How does a binder grip a surface where bulky, water-shy tryptophans, a leucine and a proline lie among small polar groups? It has to cover the greasy parts without leaving the polar ones short of hydrogen-bond partners. That is the problem posed by this site on a bacterial VOC family protein, and the binder is a nanobody.

Target sequence: MKLNQVTVTVDNMDAAIAFYERLGMTLIVHTHERYARFELPGGETFSLHLGDRPGTDGPALYFEVENVDTEYDRLRRAGIEFDTEPVTQSWLWREAWFSDPAGNRLCLYRAGENRRFPPWRKKG

Starting nanobody: QVQLVESGGGSVQAGGSLRLSCAASGVTSSLNIMGWFRQAPGKQREFVAAIFLSNDKTYYADSVKGRFTITRDNAKNTMYLQMDSLKPEDTAVYYCNAVKFISPFRRQQYWGQGTQVTVSS

Structure prediction before any mutation:
Amino acid sequence: MKLNQVTVTVDNMDAAIAFYERLGMTLIVHTHERYARFELPGGETFSLHLGDRPGTDGPALYFEVENVDTEYDRLRRAGIEFDTEPVTQSWLWREAWFSDPAGNRLCLYRAGENRRFPPWRKKG
Amino acid sequence: QVQLVESGGGSVQAGGSLRLSCAASGVTSSLNIMGWFRQAPGKQREFVAAIFLSNDKTYYADSVKGRFTITRDNAKNTMYLQMDSLKPEDTAVYYCNAVKFISPFRRQQYWGQGTQVTVSS
Repeated sequence: MKLNQVTVTVDNMDAAIAFYERLGMTLIVHTHERYARFELPGGETFSLHLGDRPGTDGPALYFEVENVDTEYDRLRRAGIEFDTEPVTQSWLWREAWFSDPAGNRLCLYRAGENRRFPPWRKKG
Repeated sequence: QVQLVESGGGSVQAGGSLRLSCAASGVTSSLNIMGWFRQAPGKQREFVAAIFLSNDKTYYADSVKGRFTITRDNAKNTMYLQMDSLKPEDTAVYYCNAVKFISPFRRQQYWGQGTQVTVSS
């Protein structure tokens, strides 16, 4: 089983499409201003559904990159505003946080082995 | 609700040692990670060391590995950073950090006020 498609809610489809294209995603499906699907360079897909702006309880989306600092600088030059600079957290993930126009929480990250094998991994 | 208070900062000559303490109070039984960060003037706050409270595993930034040792005393809710072979580049304000896992999406962080460490050449 693979999790390789996620759908999130946005409240302005045109603004959201422009935003995710600026992140480097390729629009592959666009249906009647209510649905859009993107392809990422790794072959994952990501979709938008038109609806009410999500509250603070909406999903947090993590985008793995090889180097958080390099991608942070690139996206800042492309006009993306980040909530944080890149930081290595005490849980050993390097993270930089930002939001889409609808307020969905987004994170550039690199965690290496700590994604699957953190020090607090549950023993089988 | 969790409060962290650092102590043990001060001035030393290069090659010397200091031991920082971080006393935790409040609801501490649910903490998952304790650690140290530091911030030199004009620089970002950076990770120094962490200890994972489930198994006492420790991790260190490359710049301090082999010179610094993080430990804790469960009975006193206190974490320590033993700093040996200090260098002028270790000069910074050192912050105690603690993390509580609220949910898969949320980590609650707590920070102390910081303690100054100054290393003279």

All structures and binding effects here are predicted by computation, not measured in a laboratory. Numbering runs sequentially along each chain, not by an antibody scheme. Substitutions are always in the binder, and each variant is built on and compared with the incumbent, the best design so far.

Problem. In CDR3, Asn97 hydrogen-bonds to the target's Ser90, while Val99 and Arg107 pack against the target's Trp91. What happens with N97V, V99G and R107S together?

Solution. The variant is far less likely to bind, by the model, and has no reliable pose. Losing a polar partner while uncovering the tryptophan may be the cause, though the substitutions cannot be judged separately.

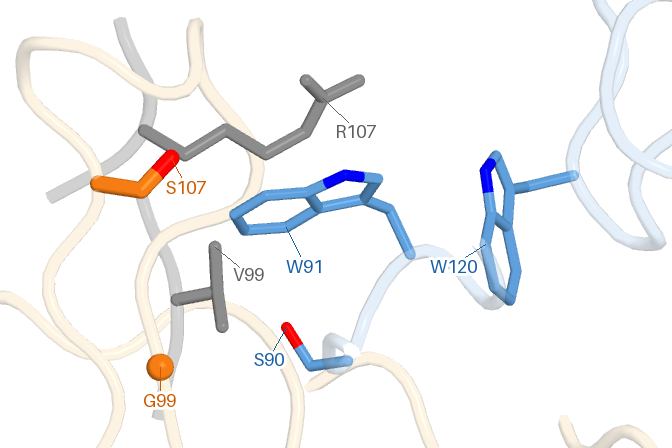
R107S and V99G near the target's Ser90, Trp91 and Trp120, with old side chains gray, new ones orange and target residues blue. Dashes in these pictures mark polar contacts in a single prediction; the text counts only contacts that most of the models share.

Problem. Phe52 in CDR2 rests against the target's Leu92, Pro119 and Trp120. What does adding a hydroxyl, F52Y, do?

Solution. Predicted binding is about the same, so the incumbent stays. Tyrosine keeps the packing and hydrogen-bonds to the backbone of the target's Ser90, perhaps only repaying the cost of taking its hydroxyl out of water.

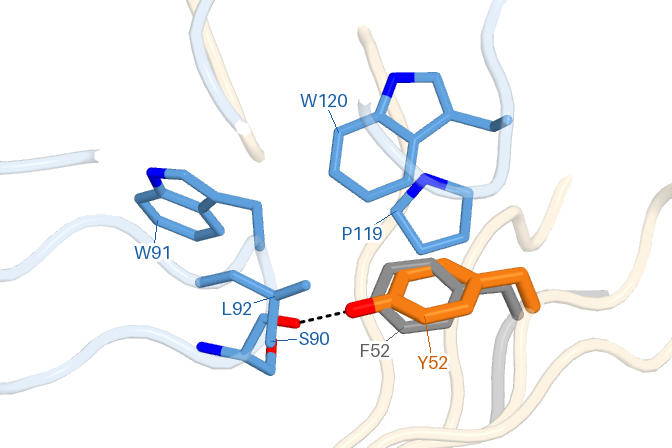
F52Y beside the target's Ser90, Trp91, Leu92, Pro119 and Trp120.

Problem. Phe105 in CDR3 has no lasting contact with the target. How does F105G fare?

Solution. The model sees little change, and the variant is not kept. Glycine makes no steady contact either, although framework Gln44 gains a hydrogen bond to the backbone of the target's Pro86. The ring appears dispensable.

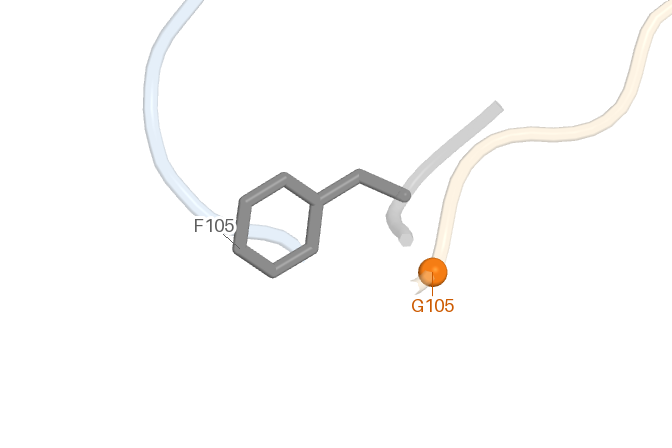
F105G, with no target residue close enough to be drawn.

Problem. Gln109 in CDR3 lies against the target's Trp91. What follows from Q109N, which shortens it by a methylene?

Solution. The substitution is predicted to impair binding severely, and no dependable pose emerges. Since the amide is retained, reach is probably what matters.

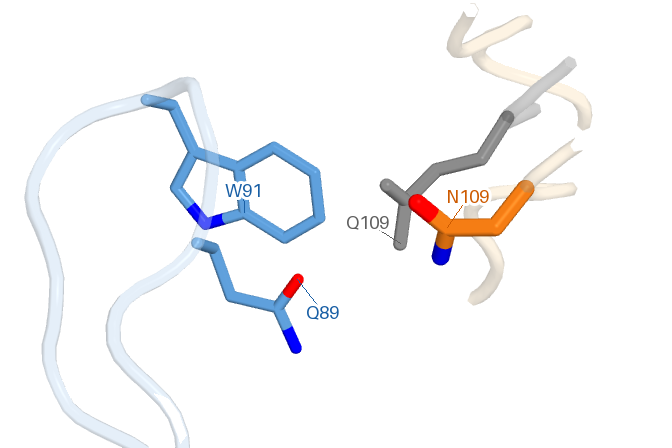
Q109N near the target's Gln89 and Trp91.

Problem. Ile33 in CDR1 packs against the target's Ser90, Trp91 and Trp120, Tyr59 in CDR2 against Leu92 and Pro119, and Phe101 in CDR3 against Trp120. What is the effect of I33Y, Y59A and F101W?

Solution. The combination is predicted to weaken binding and leaves the pose uncertain. Larger rings may crowd the tryptophans, or alanine may leave a gap.

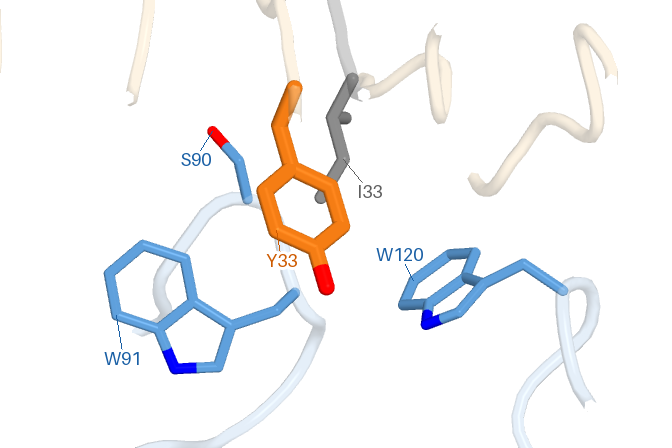
I33Y near the target's Ser90, Trp91 and Trp120.

Problem. Binder Phe101 touches the target's Trp120. What happens when F101M replaces its ring with a flexible chain?

Solution. Predicted binding is essentially unchanged, and the incumbent stands. Methionine also packs against Trp120, suggesting that this contact does not require an aromatic ring.

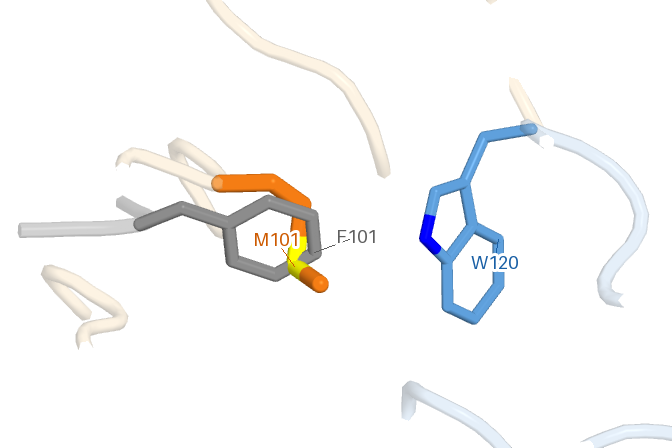
F101M beside the target's Trp120.

Problem. Binder Phe52 and Tyr59 share the target's Leu92 and Pro119, and binder Asn97 hydrogen-bonds to Ser90. How does a variant with F52R, Y59R and N97V compare?

Solution. By the model, it is much less likely to bind, and it cannot be placed with confidence. Positive charges crowded onto a nonpolar patch are a plausible cause, as is the loss of the asparagine.

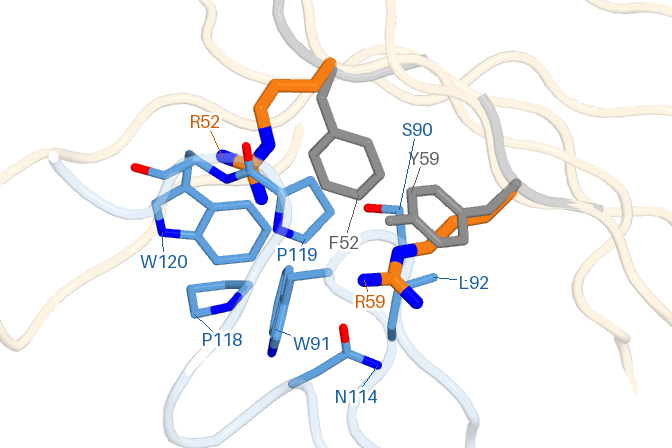
F52R and Y59R, with the variant laid onto the earlier pose, near the target's Ser90, Trp91, Leu92, Pro119 and Trp120.

Problem. In CDR2, Ser54 grazes the target's Pro119 and Trp120, and Asn55 hydrogen-bonds to the Pro119 backbone; binder Phe101 packs against Trp120. What do S54Y, N55T and F101T do?

Solution. They are predicted to impair binding, with no trustworthy pose. The threonines may be too short to preserve the old contacts, or the tyrosine too bulky.

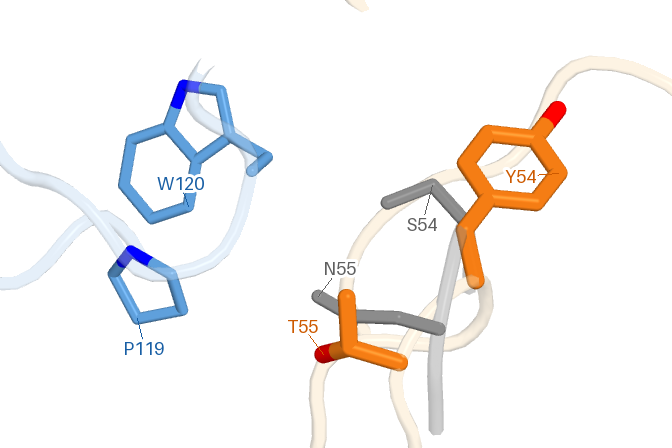
N55T and S54Y near the target's Pro119 and Trp120.

Problem. Binder Asn55 and Asn97 hydrogen-bond to the target's Pro119 backbone and Ser90, respectively, and binder Gln109 touches Trp91. What comes of N55Y, N97R and Q109E?

Solution. Predicted binding weakens sharply, and the model settles on no pose. The new charges may sit badly near Ser90 and Trp91, but no single substitution can be blamed.

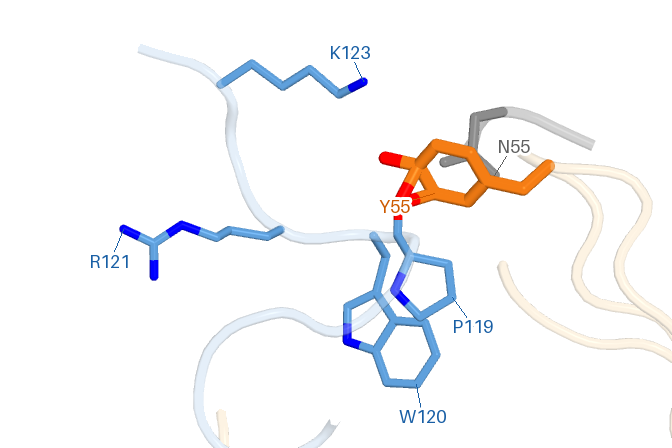
N55Y near the target's Pro119, Trp120, Arg121 and Lys123.

Problem. Binder Ser54 only brushes the target's Pro119 and Trp120, while Lys100 and Phe105 in CDR3 make no steady contact. What is the result of S54E, K100R and F105G?

Solution. This variant is predicted to improve binding and becomes the incumbent. Glu54 and Arg100 hold no steady contact, and Gly105 lightly touches the target's Ala60, Tyr62, Trp97 and Arg105.

The pose shifts. Binder Gln44 trades packing on the target's Glu85 for a hydrogen bond to Arg94, framework Phe47 moves from Thr88 to Leu92, which binder Phe52 releases, and CDR2's Lys57 meets Pro119. The gain may come from this reseating; F105G alone made little difference earlier.

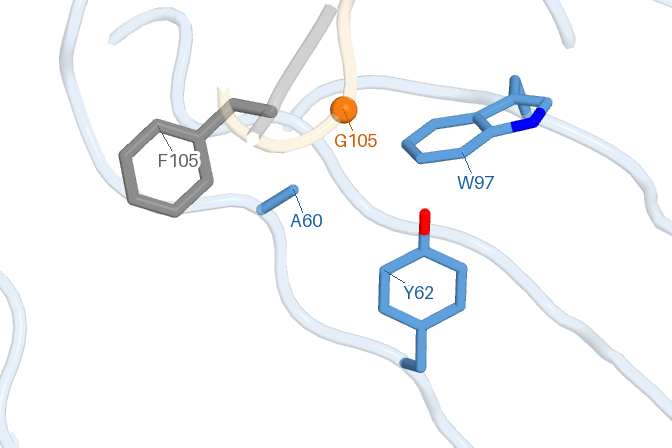
F105G, with the old binder laid onto the new pose, near the target's Ala60, Tyr62 and Trp97.

Problem. Binder Gln109 now hydrogen-bonds to the target's Gln89. What does removing its side chain, Q109G, do?

Solution. The variant is far less likely to bind, by the model, and lacks a credible pose. As with asparagine, the likely fault is that the replacement cannot reach the target as glutamine does.

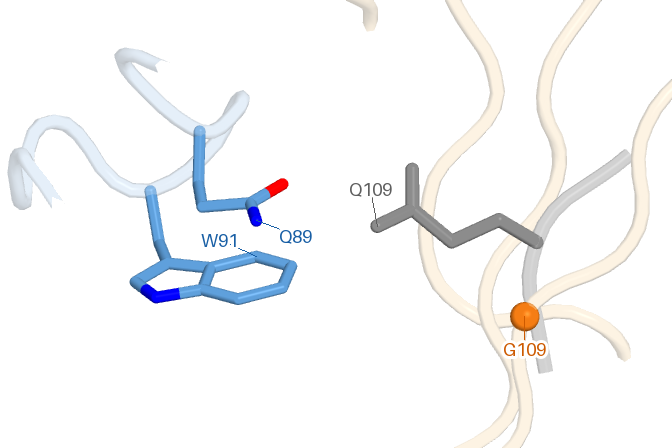
Q109G near the target's Gln89 and Trp91.

Problem. Ser103 in CDR3 skims the target's Thr56 and Asp57. How does S103H fare?

Solution. It is predicted to weaken binding. Histidine finds no steady partner, binder Gln44 loses the target's Arg94, and binder Tyr59 loses both its packing on Trp120 and its hydrogen bond to the Ser90 backbone. Binder Phe47 regains Thr88 and Asn97 regains Ser90, apparently without compensating. Bulk in this loop may unsettle the wider interface.

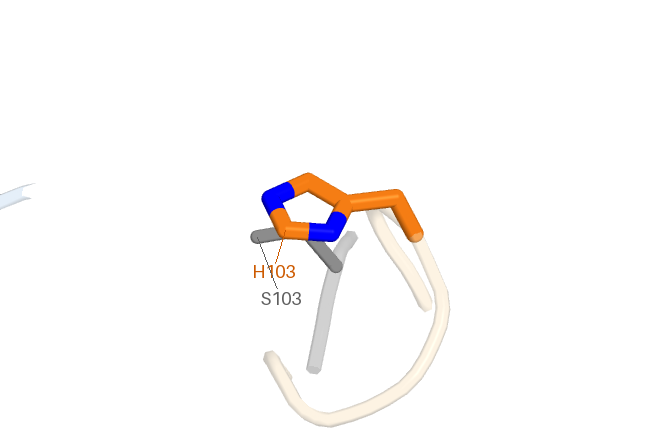
S103H, with the old binder laid onto the new pose and no target residue close enough to be drawn.

Problem. In CDR3, Ser103 skims the target's Thr56 and Asp57, Gly105 grazes Ala60, Tyr62, Trp97 and Arg105, and Arg106 packs against Thr56. What happens with S103R, G105R and R106L?

Solution. Together they are predicted to impair binding. Positions 103 and 106 have no steady contact, and the new arginine at 105 only grazes the target's Pro59. Binder Lys57 and Tyr59 both let go of Trp120, and Tyr59 loses its hydrogen bond. The enlarged loop probably fits the target less closely.

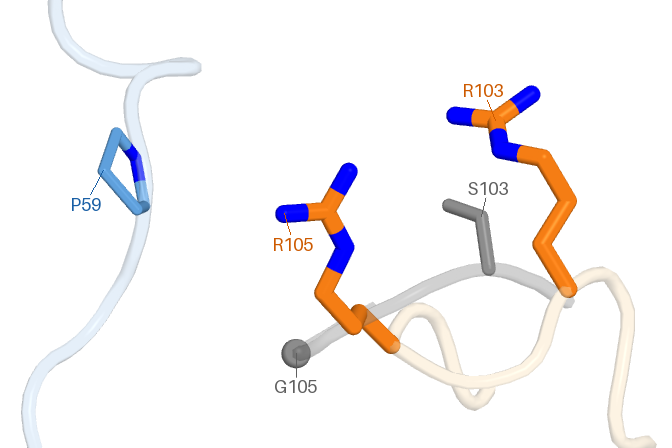
G105R and S103R, with the old binder laid onto the new pose, near the target's Pro59.

Problem. Binder Tyr59 hydrogen-bonds to the backbone of the target's Ser90 and covers Leu92, Pro119 and Trp120. What is the effect of Y59E?

Solution. By the model, the variant is less likely to bind. Glutamate still touches Leu92 and Pro119 but loses Trp120 and the hydrogen bond, while binder Gln44 loses Arg94. A carboxylate is probably a poor substitute for a broad ring with a hydrogen-donating hydroxyl.

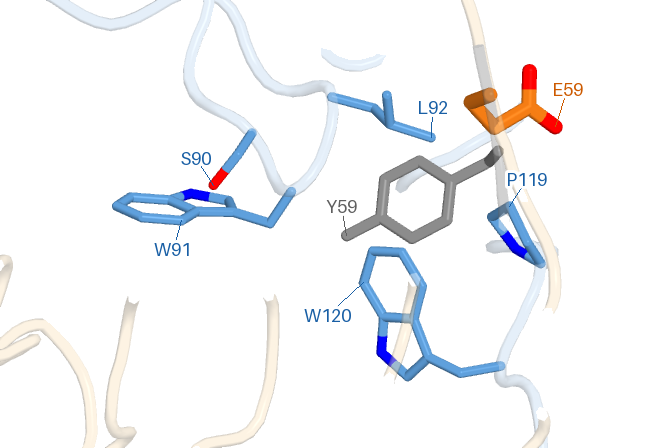
Y59E beside the target's Ser90, Trp91, Leu92, Pro119 and Trp120.

Problem. Binder Asn55 brushes the target's Trp120, Lys57 packs against Pro119 and Trp120, and Val99 against Trp91. What do N55L, K57R and V99W bring?

Solution. The variant is predicted to weaken binding. Trp99 keeps the contact with the target's Trp91 and hydrogen-bonds to Ser90, but Leu55 and Arg57 make no steady contact. The pose shifts: binder Phe47 reaches Pro119 and Trp120, while Ile33 loses Trp91, framework Phe37 loses Gln89 and Gln44 loses Arg94. The large indole may displace its neighbors, though it is not tested alone.

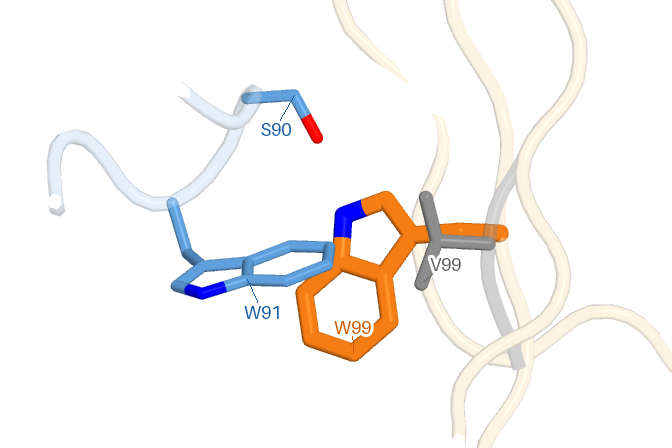
V99W beside the target's Ser90 and Trp91.

Problem. Ser29 and Ser30 in CDR1 have no steady contact, and binder Phe52 packs against the target's Trp120. How do S29F, S30I and F52Y compare with the incumbent?

Solution. They are predicted to strengthen binding and are carried forward. Phe29 and Ile30 make no steady contact, Tyr52 packs against Trp120 as before, and binder Gln44 loses its hydrogen bond to Arg94. These contacts do not explain the gain.

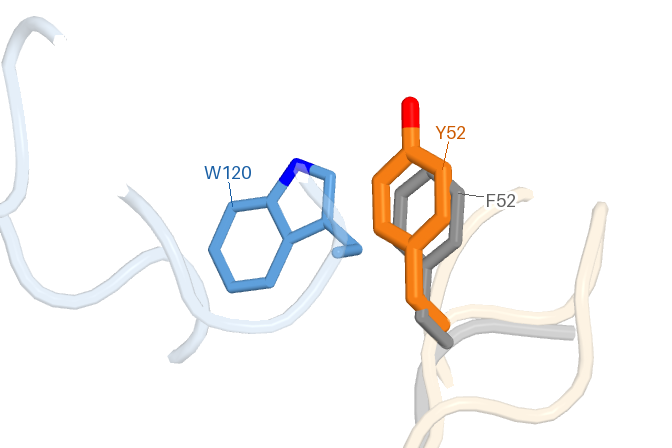
F52Y beside the target's Trp120.

Problem. Binder Ser103 still skims the target's Thr56 and Asp57. What does S103G do?

Solution. The variant is more likely to bind, by the model, and takes over as incumbent. Glycine itself has no steady contact, but neighboring Pro104 now packs against the target's Asp57 and Gly58, and binder Gln44 recovers Arg94. A small, flexible residue may let the loop settle closer, consistent with the poorer predictions for variants carrying histidine or arginine here.

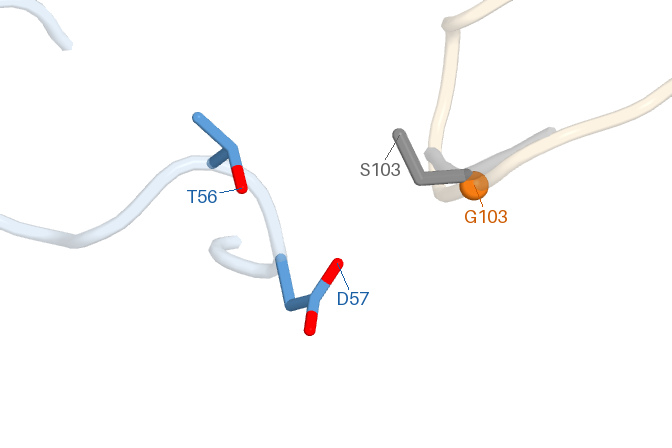
S103G near the target's Thr56 and Asp57.

Problem. Binder Tyr52 packs against the target's Trp120, and Gly105 grazes Ala60, Tyr62, Trp97 and Arg105. Binder Arg106 hydrogen-bonds to the Thr56 backbone and packs against Thr56 and, despite their like charge, the target's Arg105. What follows from Y52R, G105N and R106K?

Solution. The combination is predicted to impair binding greatly. Arg52 still touches Trp120, and Asn105 hydrogen-bonds to the target's Thr56 and Gly58 backbones while packing against Ala60 and Arg105. However, Lys106 has no steady contact, and binder Pro104 leaves Asp57 and Gly58. The new bonds may come at the expense of the loop's fit, although the charge at 52 could also contribute.

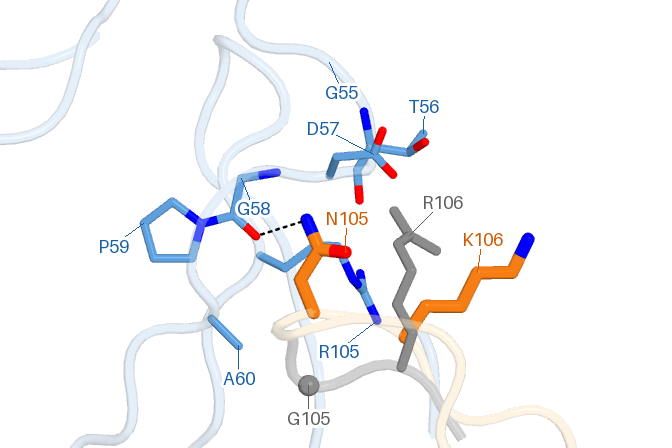
G105N and R106K near the target's loop from Gly55 to Ala60 and its Arg105.

The best design overall carries S29F, S30I, F52Y, S54E, K100R, S103G and F105G. It is predicted to bind far better than the starting nanobody, with a confidently modelled interface.

Final nanobody: QVQLVESGGGSVQAGGSLRLSCAASGVTFILNIMGWFRQAPGKQREFVAAIYLENDKTYYADSVKGRFTITRDNAKNTMYLQMDSLKPEDTAVYYCNAVRFIGPGRRQQYWGQGTQVTVSS

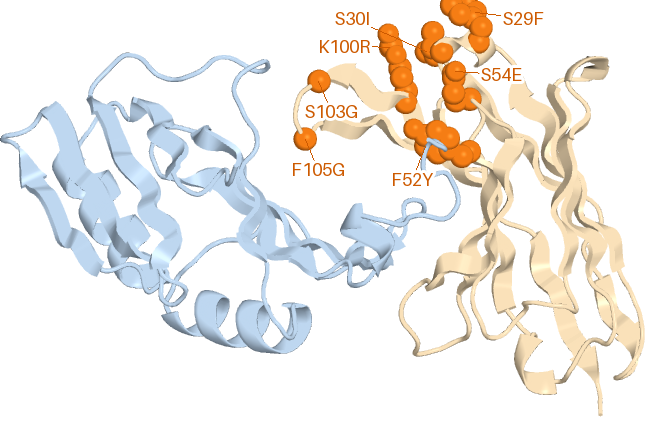
The whole final complex, with the target pale blue, the binder pale orange and side chains that differ from the start as orange spheres.

The predictions favor a binder that surrounds the target's stretch from Gln89 to Leu92. Binder Ile33, Val99 and Arg107 cover Trp91, while framework Phe37 and Phe47 flank Ser90. Position 109 favors a full-length glutamine, which hydrogen-bonds to Gln89, and binder Gln44 adds hydrogen bonds to Arg94 and the Pro86 backbone.

On the patch formed by the target's Leu92, Pro119 and Trp120, the predictions favor an aromatic ring at binder position 52 and tyrosine at 59, with Lys57 alongside. Against the target's loop from Thr56 to Pro59, they favor glycine at 103, next to Pro104, with Arg106 retained. Gly105 belongs to this arrangement but shows no benefit alone.

The predictions argue against shortening Gln109, adding bulk at 103 or putting glutamate at 59. Arginine at 52 or 59 and stripping the side chains around Trp91 also look unfavorable, though they appear only in combinations. A new hydrogen bond is not enough to improve predicted binding, and seems a poor trade when existing packing is lost.